Antibody mutations against a DUF6894 domain-containing protein

The target is a DUF6894 domain-containing protein from Methylobacteriaceae.

Target sequence: MTIFHFELCRNGERIGPTETRDCPDCGMAFRAARDMIRSLREEDCLPNGAREHTLRVSYVDHSLLFDLPFDLRI

Starting antibody Fv, numbered sequentially along each chain: VH: EVQLVQSGAEVKKPGSSVKVSCKASGYTFTDHFISWVRQAPGQGLEWMGEIDPEDGETYYAQKFQGRVTITADESTSTAYMELSSLRSEDTAVYYCARPVNKRWNLGYWGQGTLVTVSS VL: NFMLTQPHSVSESPGKTVTISCTRSSGSFFFGPAQWYQQRPGSAPTTVIYRNDKRPSGVPDRFSGSIDSSSNSASLTISGLKTEDEADYYCQSADFDDNYIVFGGGTKLTVL

Every structure and every effect on binding described here comes from computation, not experiment.

The first step is heavy-chain R103→L, in CDR-H3, and the result is a large loss of predicted binding relative to the starting design, which remains the parent sequence. The arginine makes a backbone hydrogen bond with E43, a helical residue of the target. With leucine, the complex cannot be modelled reliably. A backbone contact does not explain why the side chain matters, though a positive charge may suit this acidic stretch of the target.

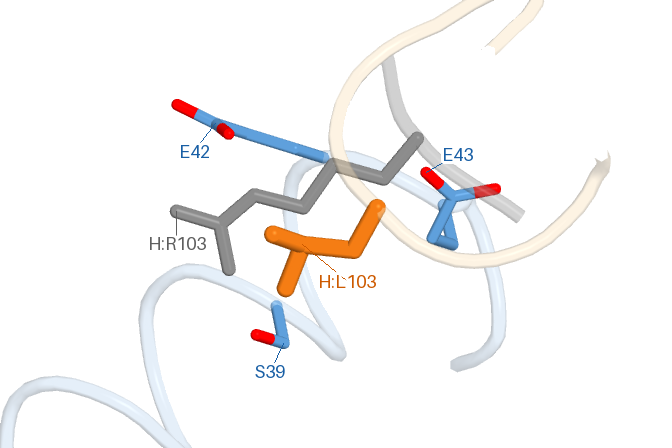
Heavy-chain R103→L is shown with the old side chain in gray, the new one in orange, and target S39, E42 and E43 in blue. Here and below, any dashes link polar atoms that lie close in one sampled model; only those that persist from model to model count as bonds in the text.

As far as predicted binding goes, heavy-chain K102→Y is strongly detrimental. The lysine lies against target E42 and makes a backbone hydrogen bond with target E43, whereas the variant has no dependable placement. A flexible, positive side chain plausibly suits these glutamates better than a bulky ring.

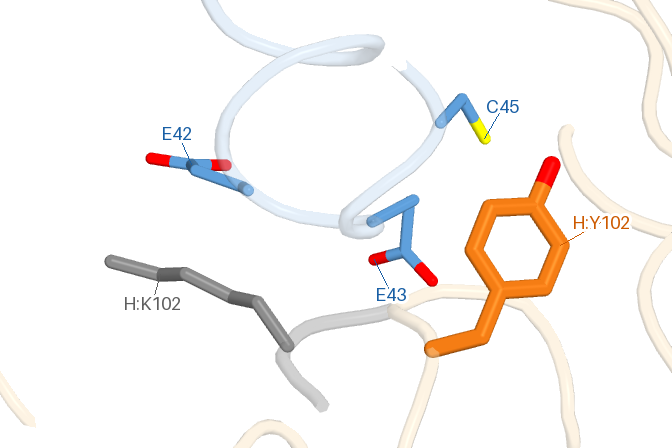
Heavy-chain K102→Y is laid onto the parent's pose beside target E42, E43 and C45.

With heavy-chain N101→G, the antibody is predicted to hold the target much less firmly. The asparagine rests against target E43, and the variant's binding geometry is uncertain. Glycine removes the side chain and frees the backbone, so lost packing or a looser CDR-H3 could be responsible.

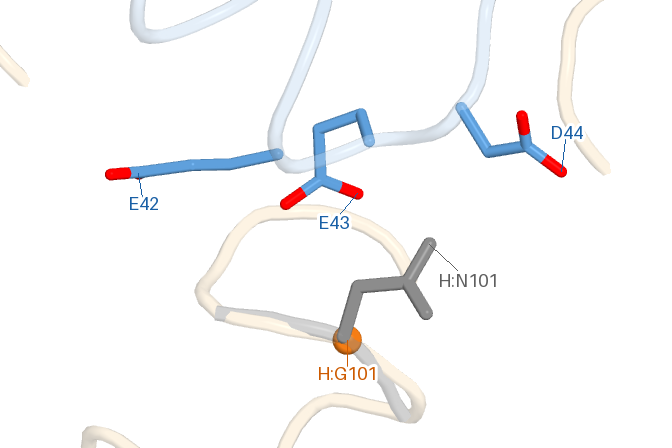
Heavy-chain N101→G appears with target E42, E43 and D44.

For heavy-chain W104→E, computed binding falls far below that of the parent sequence. Tryptophan covers target S39 and E43 and makes a backbone hydrogen bond with the latter. The variant yields no trustworthy complex, but replacing a broad ring with a negative charge beside a glutamate probably costs packing and adds repulsion.

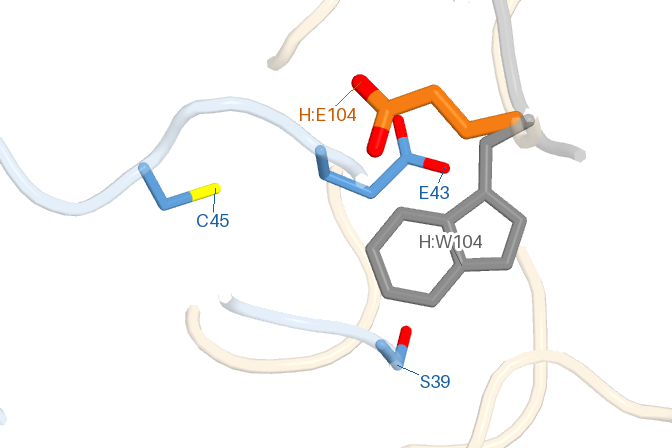
Heavy-chain W104→E appears with target S39, E43 and C45.

Light-chain S28→D, in CDR-L1, is detrimental to predicted binding. Serine hydrogen-bonds to E19 on a target strand, while the variant's contacts cannot be assigned with confidence. A charged aspartate cannot donate that bond and may repel the glutamate.

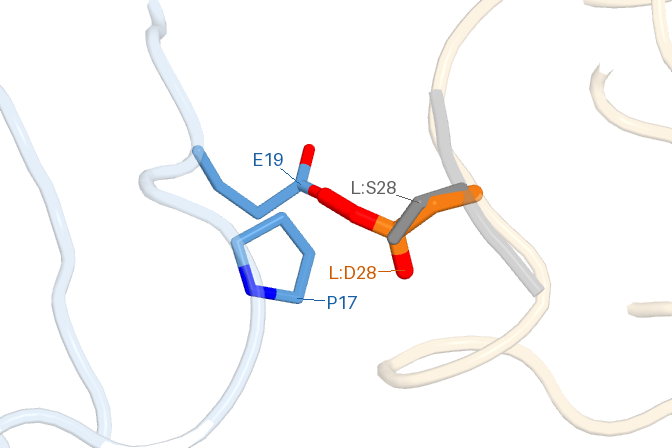
Light-chain S28→D is drawn beside target P17 and E19.

With light-chain F96→K, in CDR-L3, the expected grip on the target is far weaker. Phenylalanine sits against target R21 and M36 and makes a backbone hydrogen bond with target S39. No clear binding arrangement emerges for lysine, whose charge is probably unwelcome between an arginine and a nonpolar methionine.

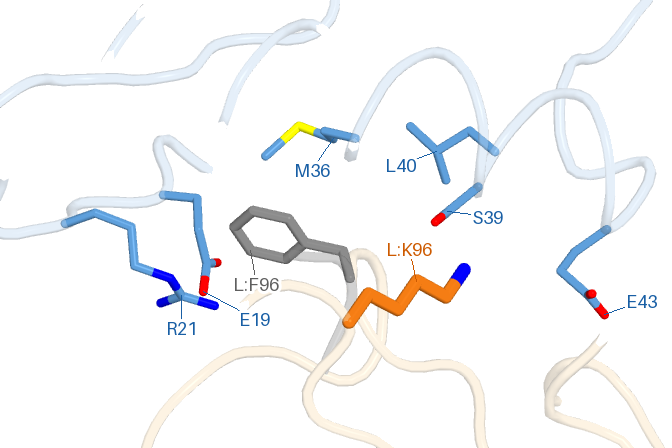
Light-chain F96→K is laid onto the parent's pose among target residues including R21, M36 and S39.

Light-chain F96→V gives predicted binding about level with the parent sequence. Valine keeps the backbone bond with target S39 and the contact with M36, and touches target L40 in place of R21. Light-chain F31 and D97 gain contacts with target L55 and M36, respectively, while heavy-chain K102 stops packing against target E42. Nonpolar character seems to matter more here than a ring. The parent sequence keeps its phenylalanine.

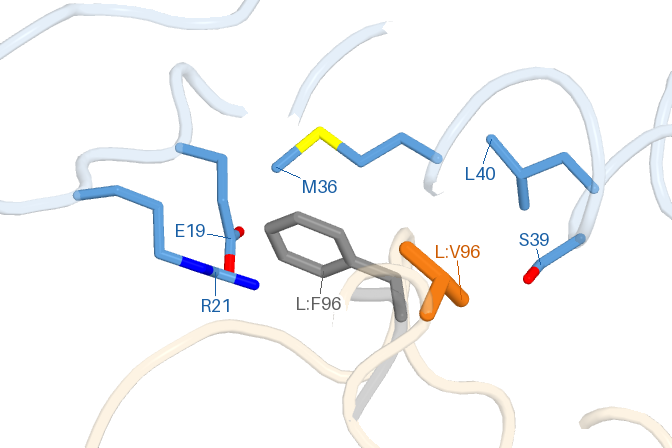
Light-chain F96→V appears with target E19, R21, M36, S39 and L40.

The next step pairs light-chain F30→V with light-chain D95→Y, and together they benefit predicted binding. Where phenylalanine touches target L8, I15, G16 and P17, valine reaches only P17. Light-chain position 95 trades a salt bridge with target R21 for a hydrogen bond and packing with target E19. Hydrogen bonds disappear between light-chain S28 and target E19, and from both heavy-chain K102 and light-chain R51 to target E43. Tyrosine's hydroxyl and ring may offset these losses, but this step cannot separate the mutations. Both enter the parent sequence.

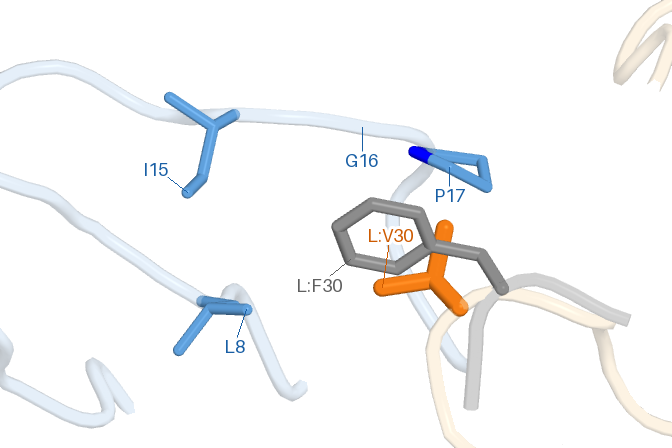
Light-chain F30→V is drawn with target L8, I15, G16 and P17.

With light-chain D97→A, the modelled antibody holds the target much less firmly. The aspartate forms a salt bridge with target R21, and without it the complex cannot be placed reliably. With tyrosine at light-chain position 95, this is the arginine's only remaining salt bridge, which may explain its importance.

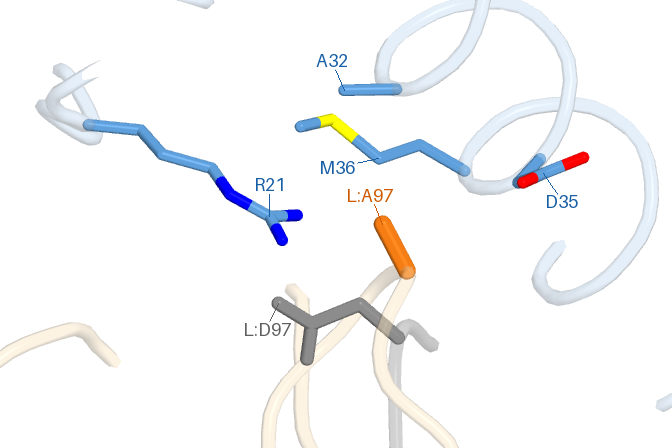
Light-chain D97→A appears with target R21, A32, D35 and M36.

For light-chain R51→I, in CDR-L2, the result is a gain in predicted binding, and the mutation is carried forward. Arginine contacts target loop residues D44 and C45, forming a salt bridge with D44 and a hydrogen bond to its backbone. Isoleucine keeps only the C45 contact. Meanwhile heavy-chain K102 gains a salt bridge with target E42, and light-chain F31 loses touch with target L8. A compact nonpolar group may suit the cysteine better, since a salt bridge does not always repay the cost of stripping water from its charges.

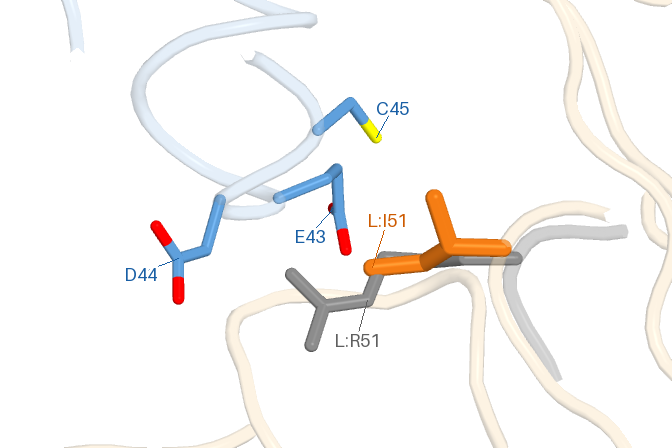
Light-chain R51→I is drawn beside target E43, D44 and C45.

Light-chain D97→A, applied to this new parent sequence, is strongly detrimental to computed binding. Alanine only grazes target R21, so the salt bridge is gone. Light-chain F96 also loses target R21, light-chain S69 loses target P17, and heavy-chain K102 loses its bridge to target E42. A new backbone hydrogen bond between light-chain S28 and target E19 apparently cannot compensate. The aspartate seems important in both backgrounds, and it stays.

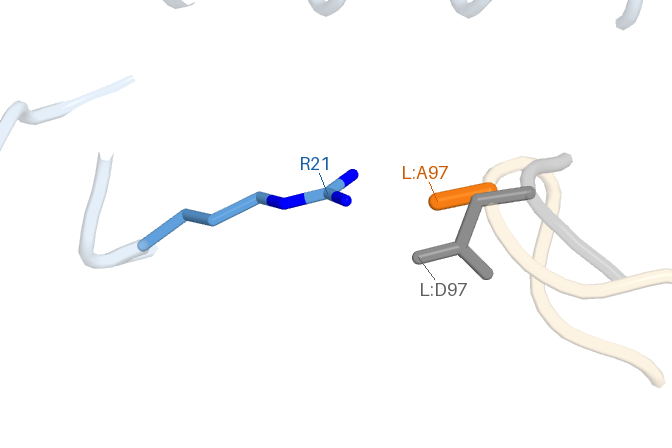
Light-chain D97→A is shown next to target R21.

With light-chain F31→Y, in CDR-L1, the antibody is predicted to hold the target more firmly. Phenylalanine lies against target E19, M36, L40 and L55. Tyrosine keeps E19 and M36, exchanges the others for L8, G16 and P17, and hydrogen-bonds to the target backbone at L8 and P17. Its hydroxyl probably anchors the ring by pairing with those backbone groups. Nearby, light-chain S28 gains packing with target P17, as do light-chain Y95 and F96 with target E19, although a few contacts lapse, including the salt bridge from heavy-chain K102 to target E42. This variant becomes the parent sequence.

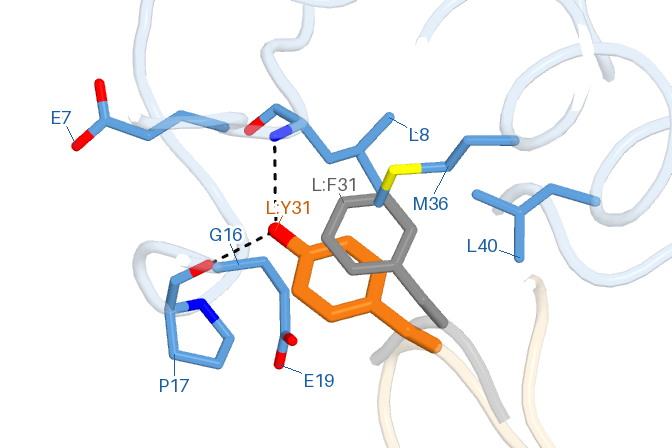
Light-chain F31→Y appears among target residues including L8, P17, E19 and M36.

Combining light-chain Y31→F and Y95→D produces a large loss of predicted binding. Phenylalanine touches a broad target patch, including F6, L8, M36 and L40, but lacks the hydrogen bonds to the backbone. Aspartate leaves target E19 for a salt bridge with target R21. Light-chain S28 regains hydrogen bonding with target E19, while light-chain F96 loses its bond with target S39. Wider packing does not appear to replace what the tyrosines supply, though their shares are not separated here.

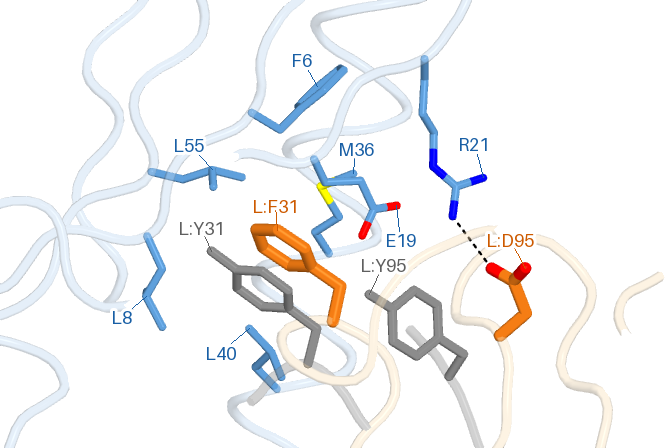
Light-chain Y31→F and Y95→D are drawn with target residues including L8, E19, R21 and M36.

As far as modelled binding goes, light-chain N99→H, in CDR-L3, is very harmful. Neither residue touches the target consistently, and the only new contact is a hydrogen bond from heavy-chain N101 to the backbone of target E43. The contacts do not explain the loss; a change in loop shape is one possibility.

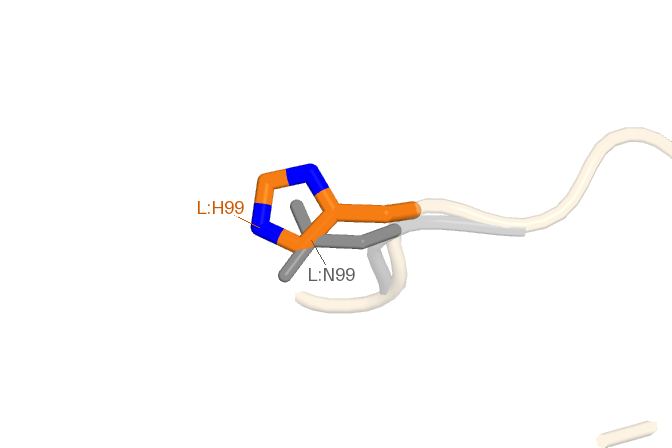
Light-chain N99→H is shown with no target residue close enough to draw.

With heavy-chain K102→Y and light-chain D97→E, the expected hold on the target is far weaker. The original residues touch target E42 and form a salt bridge with target R21, respectively, and the variant gives no reliable structure. The heavy-chain mutation is already damaging alone in the starting design, so whether glutamate can stand in for aspartate remains open.

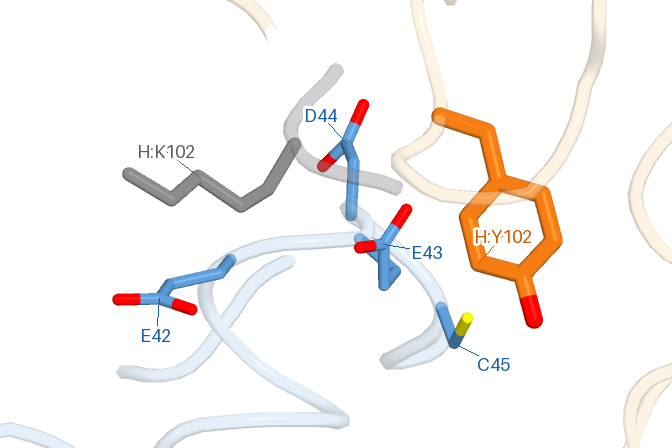
Heavy-chain K102→Y is laid onto the parent's pose near target E42, E43, D44 and C45.

For light-chain Y95→D alone, predicted binding drops far below that of the parent sequence. The hydrogen bond and packing with target E19 vanish, aspartate scarcely reaches target R21, and light-chain S28 loses target P17. This step isolates the tyrosine and suggests that, in this background, engaging the glutamate is worth more than offering the arginine another acid.

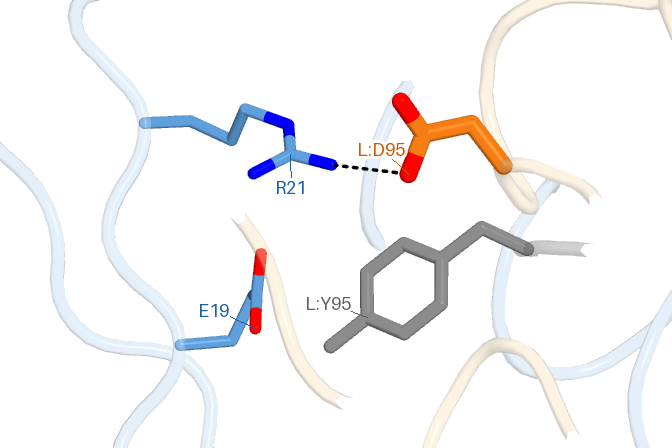
Light-chain Y95→D appears with target E19 and R21.

Heavy-chain W104→Y together with light-chain N99→H is strongly detrimental to computed binding. Tryptophan provides packing and a backbone hydrogen bond at target E43, the asparagine has no lasting target contact, and the variant's placement is uncertain. Because the histidine alone causes a large predicted loss, the tyrosine cannot be judged from this pair.

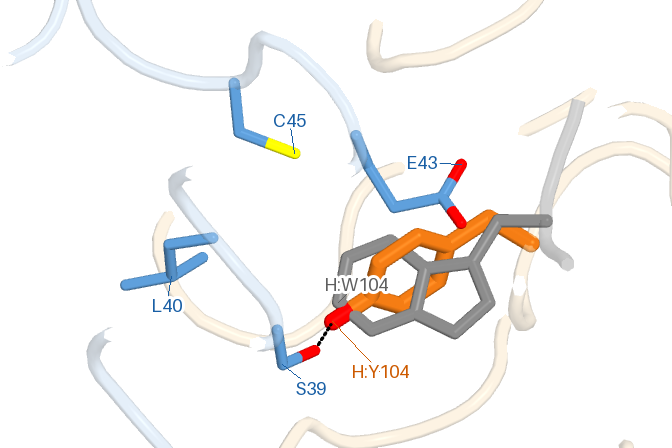
Heavy-chain W104→Y is drawn with target S39, L40, E43 and C45.

The best design of the series carries light-chain F30→V, F31→Y, R51→I and D95→Y, with the heavy chain unchanged. Its predicted binding is far better than that of the start, and its interface is modelled with moderate confidence.

Final sequence: VH: EVQLVQSGAEVKKPGSSVKVSCKASGYTFTDHFISWVRQAPGQGLEWMGEIDPEDGETYYAQKFQGRVTITADESTSTAYMELSSLRSEDTAVYYCARPVNKRWNLGYWGQGTLVTVSS VL: NFMLTQPHSVSESPGKTVTISCTRSSGSFVYGPAQWYQQRPGSAPTTVIYINDKRPSGVPDRFSGSIDSSSNSASLTISGLKTEDEADYYCQSAYFDDNYIVFGGGTKLTVL

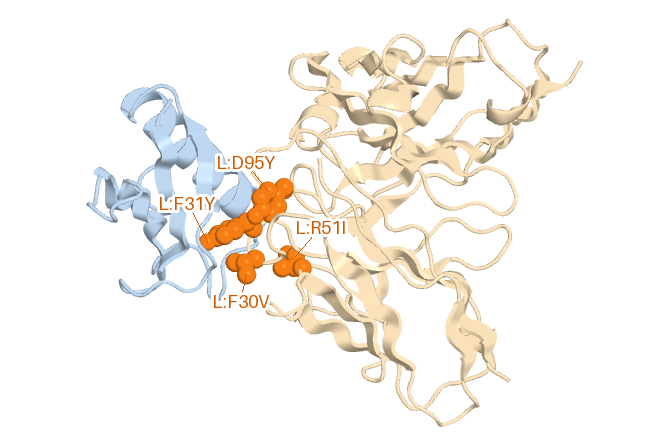
The whole final complex shows the target in pale blue, the antibody in pale orange, and side chains that differ from the start as orange spheres.

Against this target, the predictions favor tyrosines that both pack and hydrogen-bond: light-chain Y31 toward the target backbone at L8 and P17, and light-chain Y95 toward target E19. They favor light-chain D97 opposite target R21, nonpolar light-chain I51 against target C45, and phenylalanine or valine at light-chain position 96 against target M36. Light-chain V30 fits beside target P17, though its own contribution is not isolated. Heavy-chain N101, K102, R103 and W104 are best kept along target E42 and E43.

The predictions disfavor acids at heavy-chain position 104 and light-chain positions 28 and 95, all near target glutamates, as well as lysine at light-chain position 96 and alanine at 97. They also disfavor trading the positive CDR-H3 residues for the uncharged ones tried, glycine at heavy-chain position 101, and histidine at light-chain position 99, even though that position makes no steady contact with the target.